The target is a Gfo/Idh/MocA-like oxidoreductase C-terminal domain-containing protein from Lightbulbvirus.

Target sequence, possibly a single domain: MIRLNKYYTISSDKNNWILNYEKERFDEVKGKTITSKDEWFFSKLEDALKNFINASIKDVEKGQTILDAINSAHETIKNVKWDK

Starting antibody Fv, with heavy (HC) and light (LC) chains each numbered sequentially: VH: EVQLVESGGGLVQPGGSLRLSCAASGFNIRFYNIHWVRQAPGKGLEWVAYIYPEVGFISYADSVKGRFTISADTSKNTAYLQMNSLRAEDTAVYYCARSETEDISRRALDYWGQGTLVTVSS VL: DIQMTQSPSSLSASVGDRVTITCRASQSVSRYLAWYQQKPGKAPKLLIYSASNLQSGVPSRFSGSGSGTDFTLTISSLQPEDFATYYCQQGLSLPRTFGQGTKVEIK

In silico complex, binder last:
């Protein structure tokens, strides 16, 4: 398992690369904190990383420039150990 | 209690555009995957697109890539399918459906709307 | 893309019969396989999720089995209201894909 940031990890099985997401959120309809999570399966690591970058860019609306979000995602990927 | 209601279907000429809406109630769409699935008259089900609004993940079937855009407005608890460059083969009943994200084993489409008919004809 | 192939494409059976529908994936989908029932003019209805788990409110005569590439939907004693088309769907990878459907006719 490779940690990309607080909310995202990459794992693998025999056939897939898996992008995992997990974050606690308050759900006002249920009136409680829930754990939002998902897993996305890809045959290629490149596709998993592209989706991680795209998710990071979407967060940019909240006070970052698009360039800052891209650079942050790239730095995260550069710092991951890829010797699997 | 959980309900999905599609709207915006109709008759449109080839090359035209149409926007479908999927209004949700009884749950917060931010925390669910919202899918569009279509069914041509007398044919089987075809998955079209999905969005996970919480993280902004989006995917399309190859048959609609570049022509259709899925989006969500969580403040209105509504998902949308913008359909451009429509073709005769896009004629179908369009359903929206959800899959939940708190239990990954439950990735199935547990609630469906009633569908809205899109007819693309000259 | 993962292709889902159902067999048979259609079948006729009598009330009380045991009915078996198969679904084969072009590559492993693990346990991420759902079954839906659709009656004419209606939206599909979820029957089985995660290969073998019965959705709430679905009669116990429906069951699912399998993992990997080969999956089966079984109706243990066919009832008149089970006249419908049945679809499998993989939930492992994007794009999601459905089988072509199996039409079940009573009598």
């Amino acid at each position: 398992m490779i940690r990309l940031n607080k909310y995202y990890t990459i794992s693998s099985d025999k056939n897939n690369w898996i992008l995992n997401y997990e974050k606690e959120r308050f759900d006002e309809v249920k009136g409680k904190t829930i754990t939002s999570k998902d897993e996305w399966f890809f045959s290629k690591l490149e596709d998993a990383l592209k989706n991680f970058i795209n998710a990071s860019i979407k967060d940019v609306e909240k006070g970052q420039t698009i360039l800052d979000a891209i650079n942050s995602a790239h730095e995260t990927i550069k710092n991951v150990k890829w010797d699997k | 209690e959980v309900q999905l209601v599609e709207s915006g279907g109709g008759l449109v000429q080839p090359g035209g555009s149409l926007r479908l809406s999927c209004a949700a109630s009884g749950f917060n769409i931010r925390f669910y995957n919202i899918h569009w699935v279509r069914q041509a008259p007398g044919k089987g089900l075809e998955w079209v697109a999905y969005i996970y609004p919480e993280v902004g993940f989006i995917s399309y079937a190859d048959s609609v890539k570049g022509r259709f855009t899925i989006s969500a407005d969580t403040s209105k608890n509504t998902a949308y399918l913008q359909m451009n460059s429509l073709r005769a083969e896009d004629t179908a009943v369009y359903y929206c459906a959800r899959s939940e994200t708190e239990d990954i084993s439950r990735r199935a489409l547990d609630y469906w709307g009633q569908g809205t008919l899109v007819t693309v004809s000259s | 893309d993962i292709q889902m192939t159902q067999s048979p494409s259609s079948l006729s059976a009598s009330v009380g019969d045991r009915v078996t529908i198969t679904c084969r994936a072009s590559q492993s989908v693990s346990r991420y396989l759902a079954w839906y029932q659709q009656k004419p003019g209606k939206a599909p209805k979820l029957l089985i999720y995660s290969a073998s788990n019965l959705q709430s409110g679905v009669p116990s005569r429906f069951s699912g089995s399998g993992s990997g590439t080969d999956f089966t939907l079984t109706i243990s004693s066919l009832q008149p209201e089970d006249f419908a088309t049945y679809y499998c769907q993989q939930g492992l990878s994007l794009p999601r894909t459905f089988g072509q459907g199996t039409k079940v006719e009573i009598k």

All structures and binding effects described here were computed, and none was measured.

## Step 1: HC 104

HC I104->D, in CDR-H3, lowered predicted affinity. The isoleucine had rested against the target's strand residues K37, D38 and E39. The variant could not be placed reliably, but an aspartate beside the acidic D38 and E39 would plausibly be repelled.

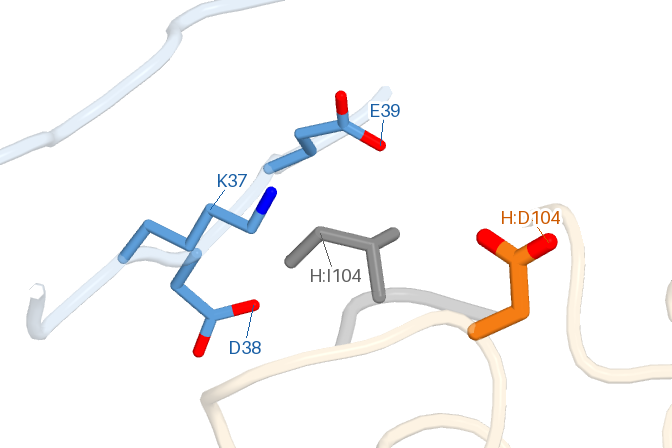
HC I104->D near target K37, D38 and E39, with the old side chain gray, the new one orange and target residues blue. In every panel, a dashed line is a polar contact in that particular model; the text goes by what most predictions agree on, which may be fewer bonds.

## Step 2: HC 54

HC E54->Y, in CDR-H2, came out behind in the prediction. The glutamate had lain against target Y21 and R25, hydrogen-bonding to the tyrosine and forming a salt bridge with the arginine. The variant's pose was uncertain; losing that charge pair is a likely cause of the drop.

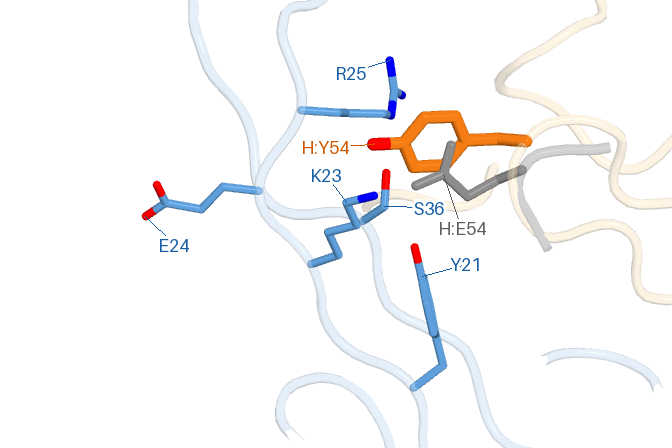
HC E54->Y with target Y21, R25 and S36.

## Step 3: HC 101 and 102, LC 32 and 92

Together, HC T101->S, HC E102->K, LC Y32->K and LC L92->Y reduced predicted binding. In CDR-H3, T101 had grazed target K37 and D38, while E102 paired with target K30 and touched I34. LC Y32 had hydrogen-bonded to target E39 and, like LC L92, leaned on F41. No dependable pose emerged. A lysine facing K30 looks unfavorable, but the edits cannot be judged separately.

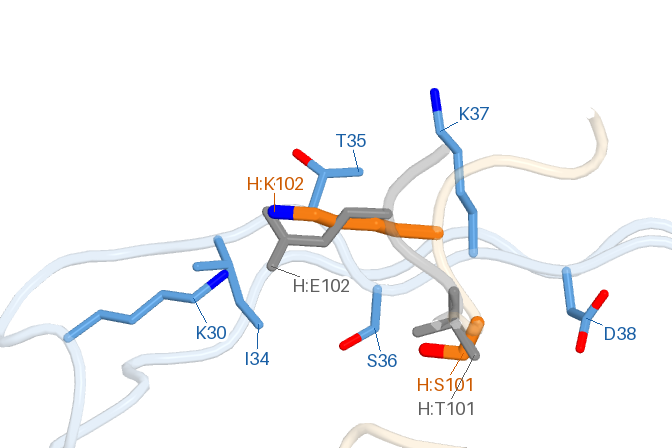
HC E102->K and T101->S laid onto the earlier pose, with target K30, I34, K37 and D38.

## Step 4: HC 30

HC R30->E, in CDR-H1, raised predicted affinity and gave us a new working design. The arginine had sat close to another positive charge, target R25. The glutamate made no consistent contact in this model, so the gain probably came from relieving repulsion. Elsewhere, HC E54 gained a hydrogen bond to target S36, and LC Y32 slipped off target F41.

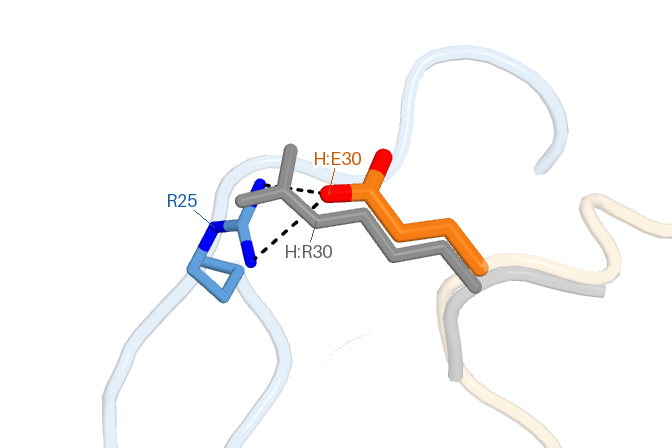
HC R30->E beside target R25.

## Step 5: HC 27 and 31

The CDR-H1 pair HC F27->Y and F31->A was predicted to be harmful. Position 27 only brushed target V29 with either ring. HC F31, however, had covered target R25, D27 and I34, whereas alanine reached only R25. HC I104 also lost contact with target K37. The smaller covered surface may explain the result, though neither edit was tried alone.

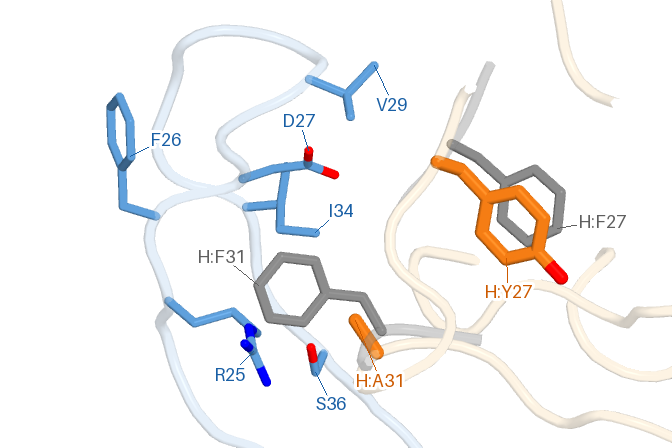
HC F31->A and F27->Y with target R25, D27, V29 and I34.

## Step 6: HC 28 and 31

Predicted binding was reduced by HC N28->V with F31->N. HC N28 had been at the fringe, near target D27 and V29, while HC F31 lay across target R25, D27 and I34. A small polar amide may be a poor substitute for that ring, but the variant had no trustworthy pose to check this against.

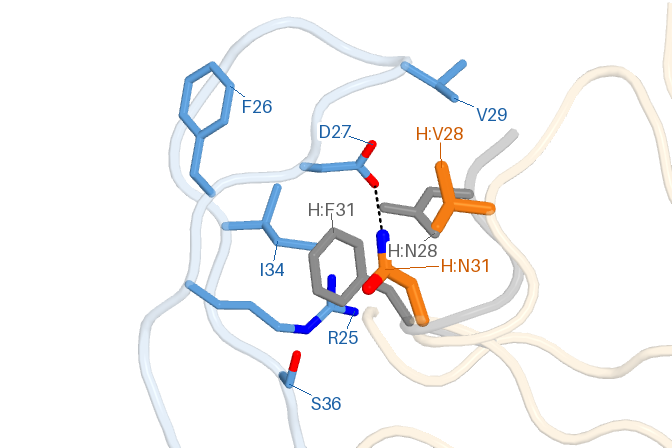
HC F31->N and N28->V with target R25, D27, V29 and I34.

## Step 7: HC 26 and 107

HC G26->K with R107->D was predicted to be severely damaging. HC G26 had hardly reached target V29. HC R107, in CDR-H3, had formed a salt bridge with target D38 and a hydrogen bond to the backbone of E39. The variant's placement was unresolved, but turning attraction into repulsion at this acidic patch is the likelier culprit.

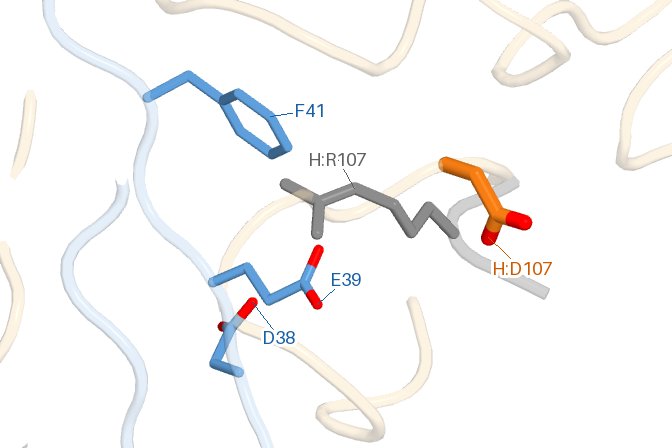
HC R107->D laid onto the earlier pose, with target D38, E39 and F41.

## Step 8: HC 52 and 57

HC Y52->F with F57->M, both in CDR-H2, came out ahead in the prediction, and this became the working design. Without its hydroxyl, the ring at 52 still sat against target Y21, D38 and W40. Methionine at 57 kept contact with target W40 and N51 but gave up F42. HC Y50 gained a hydrogen bond to target D38 and LC S93 met target F41, while LC Y32 lost its hydrogen bond to target E39. A flexible methionine may have let the loop settle better, although either edit could be responsible.

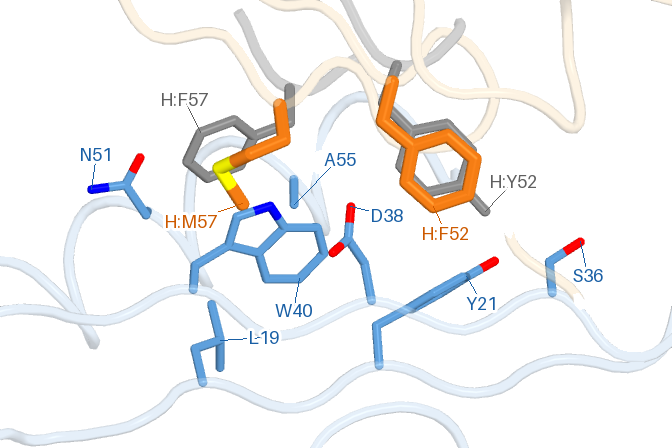
HC Y52->F and F57->M with target Y21, D38, W40 and N51.

## Step 9: HC 54

With HC E54->D, predicted binding was essentially unchanged, and the working design kept its glutamate. The shorter acid preserved the salt bridge to target R25 and the hydrogen bonds to Y21 and S36, though it no longer lay along R25. HC T101 lost its hold on target S36 and the K37 backbone. At position 54, charge seemed to matter more than length.

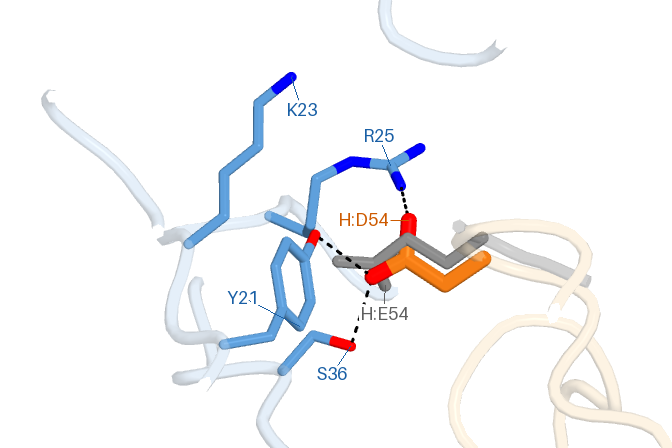
HC E54->D with target Y21, R25 and S36.

## Step 10: HC 30, 31, 52 and 101

Predicted affinity was far lower with HC E30->W, F31->V, F52->M and T101->Y. In the working design, HC E30 by now formed a salt bridge with target R25. HC F31 covered target R25, F26, D27 and I34, and HC F52 met target Y21, D38 and W40. HC T101 nestled against target S36, its backbone hydrogen-bonded to that of K37. With so much disturbed and no reliable pose, no single edit could be blamed.

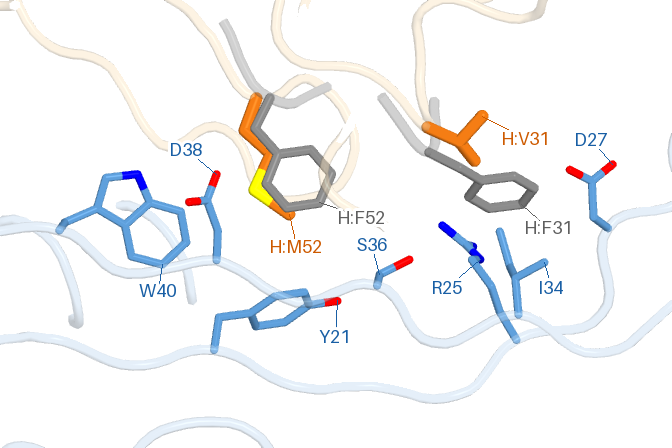
HC F52->M and F31->V with target Y21, R25, D27, I34, D38 and W40.

## Step 11: LC 93

LC S93->T, in CDR-L3, was predicted to be harmless but brought no gain, so it was not kept. Both small hydroxyl-bearing side chains touched target F41, and the extra methyl group apparently fitted without adding anything useful.

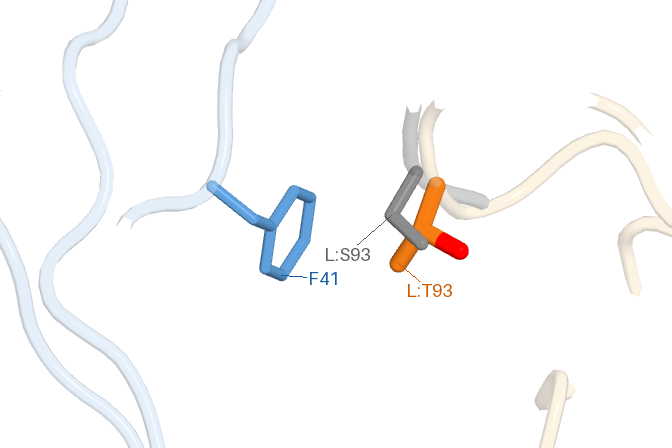
LC S93->T beside target F41.

## Step 12: HC 31 and 56

HC F31->L with G56->D came out behind in the prediction. Leucine kept the ring's contacts with target R25, D27 and I34, but missed F26. In CDR-H2, the glycine had scarcely met the target's helical K58, whereas aspartate reached it and formed a salt bridge. That new pairing did not bring a net gain. Replacing a glycine can strain a loop, a cost that contacts alone would not reveal.

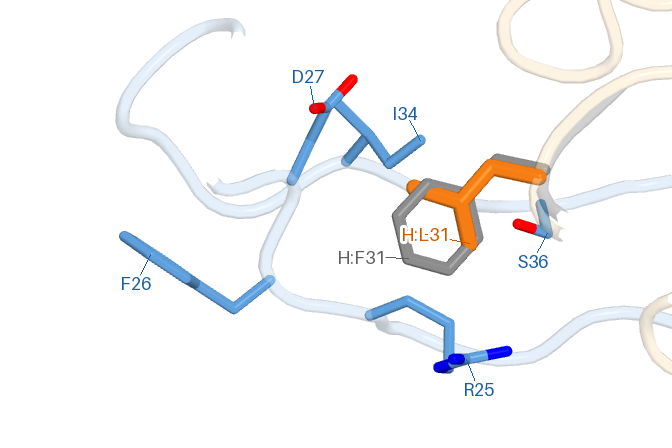
HC F31->L with target R25, F26, D27 and I34.

## Step 13: HC 107

HC R107->Q on its own lowered predicted affinity. In the working design, the arginine's salt bridge went to target E39. Glutamine offered a neutral hydrogen bond to D38 instead, and HC T101 lost contact with target S36. This suggests that the acidic patch wants a positive charge, and that polarity alone falls short.

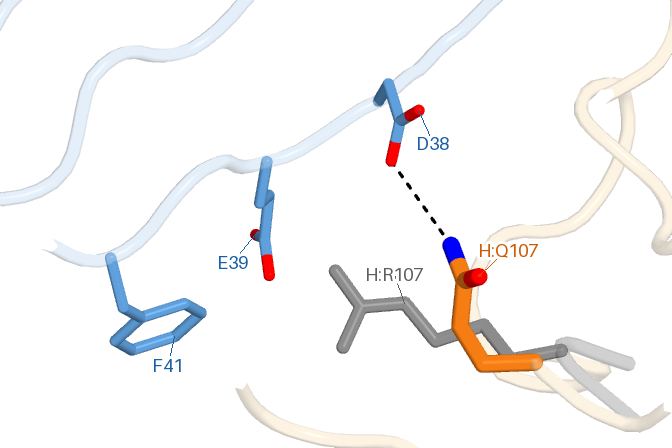
HC R107->Q with target D38, E39 and F41.

## Step 14: HC 107 and LC 94

Predicted binding fell sharply with HC R107->S and LC L94->M. Serine lost the salt bridge to target E39 and found no lasting partner, while methionine lost the leucine's slight contact with target W40. CDR-H3 made new contacts with target K30, S36 and K37, but HC E30 parted from target R25, and HC F31 from target F26 and D27. Given step 13, removing the arginine probably accounted for much of the loss.

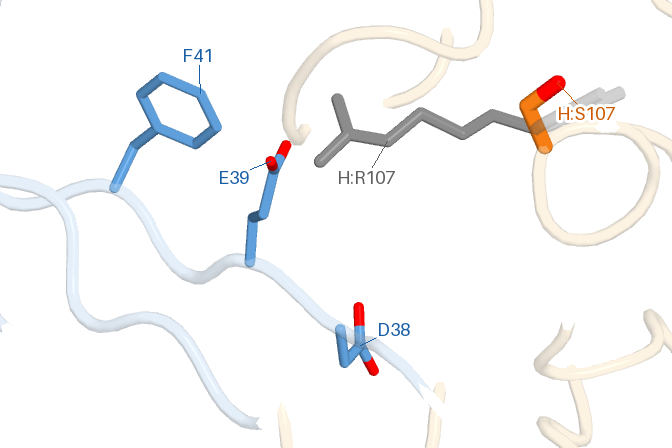
HC R107->S with target D38, E39 and F41.

## Step 15: HC 50

HC Y50->R, in CDR-H2, was predicted to be damaging. The tyrosine had hydrogen-bonded to target D38 and W40 while resting against the tryptophan. Arginine stayed against W40 and formed a salt bridge with D38, but lost the hydrogen bond to W40, and HC T101 came away from target S36. The rigid ring and its hydroxyl seemed to suit this spot better than a complementary charge.

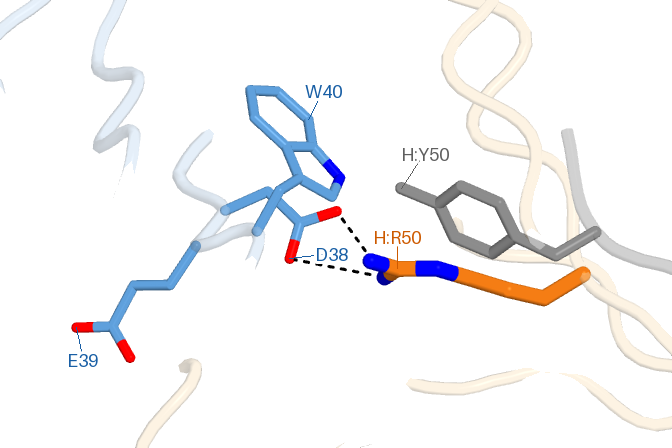
HC Y50->R with target D38, E39 and W40.

## Step 16: HC 54

HC E54->R came out far behind in the prediction. It removed the acid that paired with target R25 and hydrogen-bonded to Y21 and S36, and left no well-defined pose. Repulsion from R25 would fit the whole series: aspartate was tolerated, neutral tyrosine was unfavorable, and arginine was strongly so.

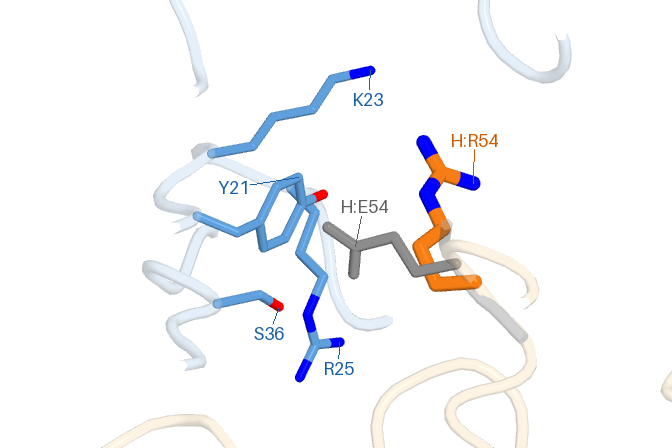
HC E54->R with target Y21, R25 and S36.

## Step 17: HC 31, 54, 104 and 106

The combination of HC F31->L, E54->D, I104->V and R106->Y improved predicted binding and became the working design. HC L31 touched target R25 and D27 but not F26 or I34, and HC D54 kept only the salt bridge to R25. HC V104 withdrew from target K37, D38 and E39, while position 106 had no stable contact before or after. HC N33 also lost its hydrogen bond to target D38, and HC F52 its contact with target W40.

The gains lay elsewhere in CDR-H3: HC E100 paired with target K30, HC T101 hydrogen-bonded to target S36, and HC D103 settled against target K37. A rearranged loop may explain the benefit, but the same contacts appeared in step 14 without rescuing that variant. No single edit can be credited.

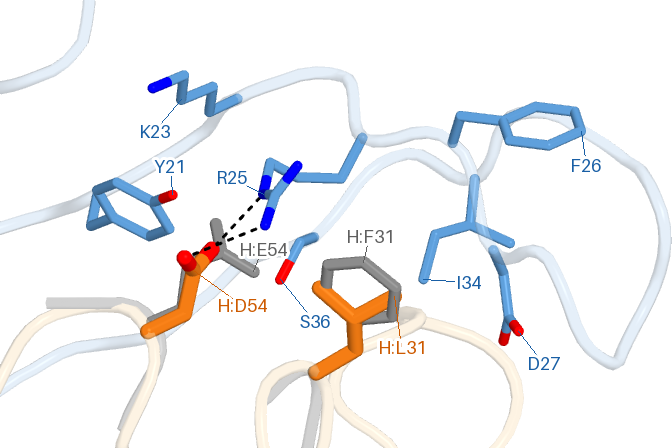
HC F31->L and E54->D with target Y21, R25, F26, D27, I34 and S36.

## Step 18: HC 56 and 103

HC G56->D with D103->Y reduced predicted binding. HC D56 came closer to target K58 than the glycine had, this time without a salt bridge. HC Y103 still touched target K37 but could not preserve the aspartate's salt bridge. HC F52 regained target W40 and HC D54 its hydrogen bond to target Y21, yet these did not compensate. The lost charge pair is one suspect; G56->D, shared with step 12, is another.

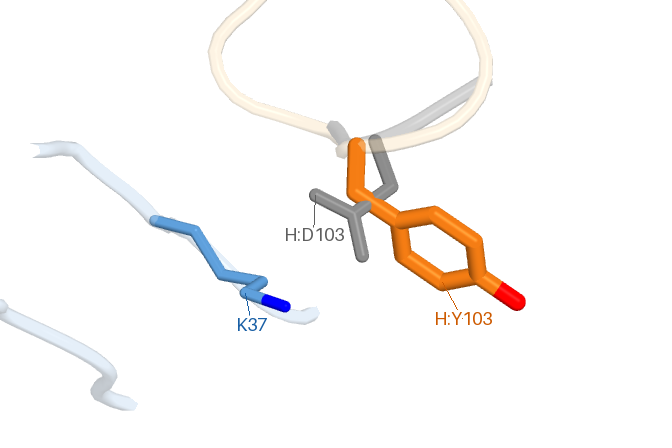
HC D103->Y beside target K37.

## What the predictions favor

The best design came from step 17 and carried HC R30->E, F31->L, Y52->F, E54->D, F57->M, I104->V and R106->Y, with the LC unchanged. Its predicted affinity was far higher than the start's, although confidence in the modelled interface was only moderate.

Final sequence: VH: EVQLVESGGGLVQPGGSLRLSCAASGFNIELYNIHWVRQAPGKGLEWVAYIFPDVGMISYADSVKGRFTISADTSKNTAYLQMNSLRAEDTAVYYCARSETEDVSYRALDYWGQGTLVTVSS VL: DIQMTQSPSSLSASVGDRVTITCRASQSVSRYLAWYQQKPGKAPKLLIYSASNLQSGVPSRFSGSGSGTDFTLTISSLQPEDFATYYCQQGLSLPRTFGQGTKVEIK

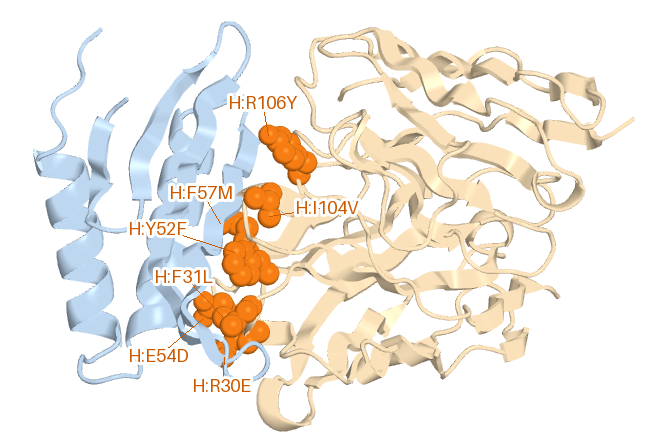
The whole final complex, with the target pale blue, the binder pale orange and side chains that differ from the start as orange spheres.

Above all, the predictions favored matching the charges along the target's strands. Target R25 called for acids, with glutamate at HC 30 and either acid at HC 54. Target D38 and E39 called for arginine at HC 107. HC E100 and E102 paired with target K30, and HC D103 with target K37, though none of these was tested alone.

Around target Y21 and W40, the favored surface was aromatic and hydrophobic: tyrosine at HC 50, supported by HC F52, V55 and M57. The best designs also had a sizeable hydrophobic residue at HC 31, phenylalanine or leucine, and threonine at HC 101 against target S36 and the K37 backbone. The LC contributed little direct contact, with serine or threonine at 93 fitting beside target F41.

The predictions argued against positive charges near target R25, an aspartate at HC 104, and giving up HC R107 or Y50. More tentatively, they favored keeping HC G56. A new salt bridge was no guarantee of higher predicted affinity, especially when it replaced a side chain that already fitted well.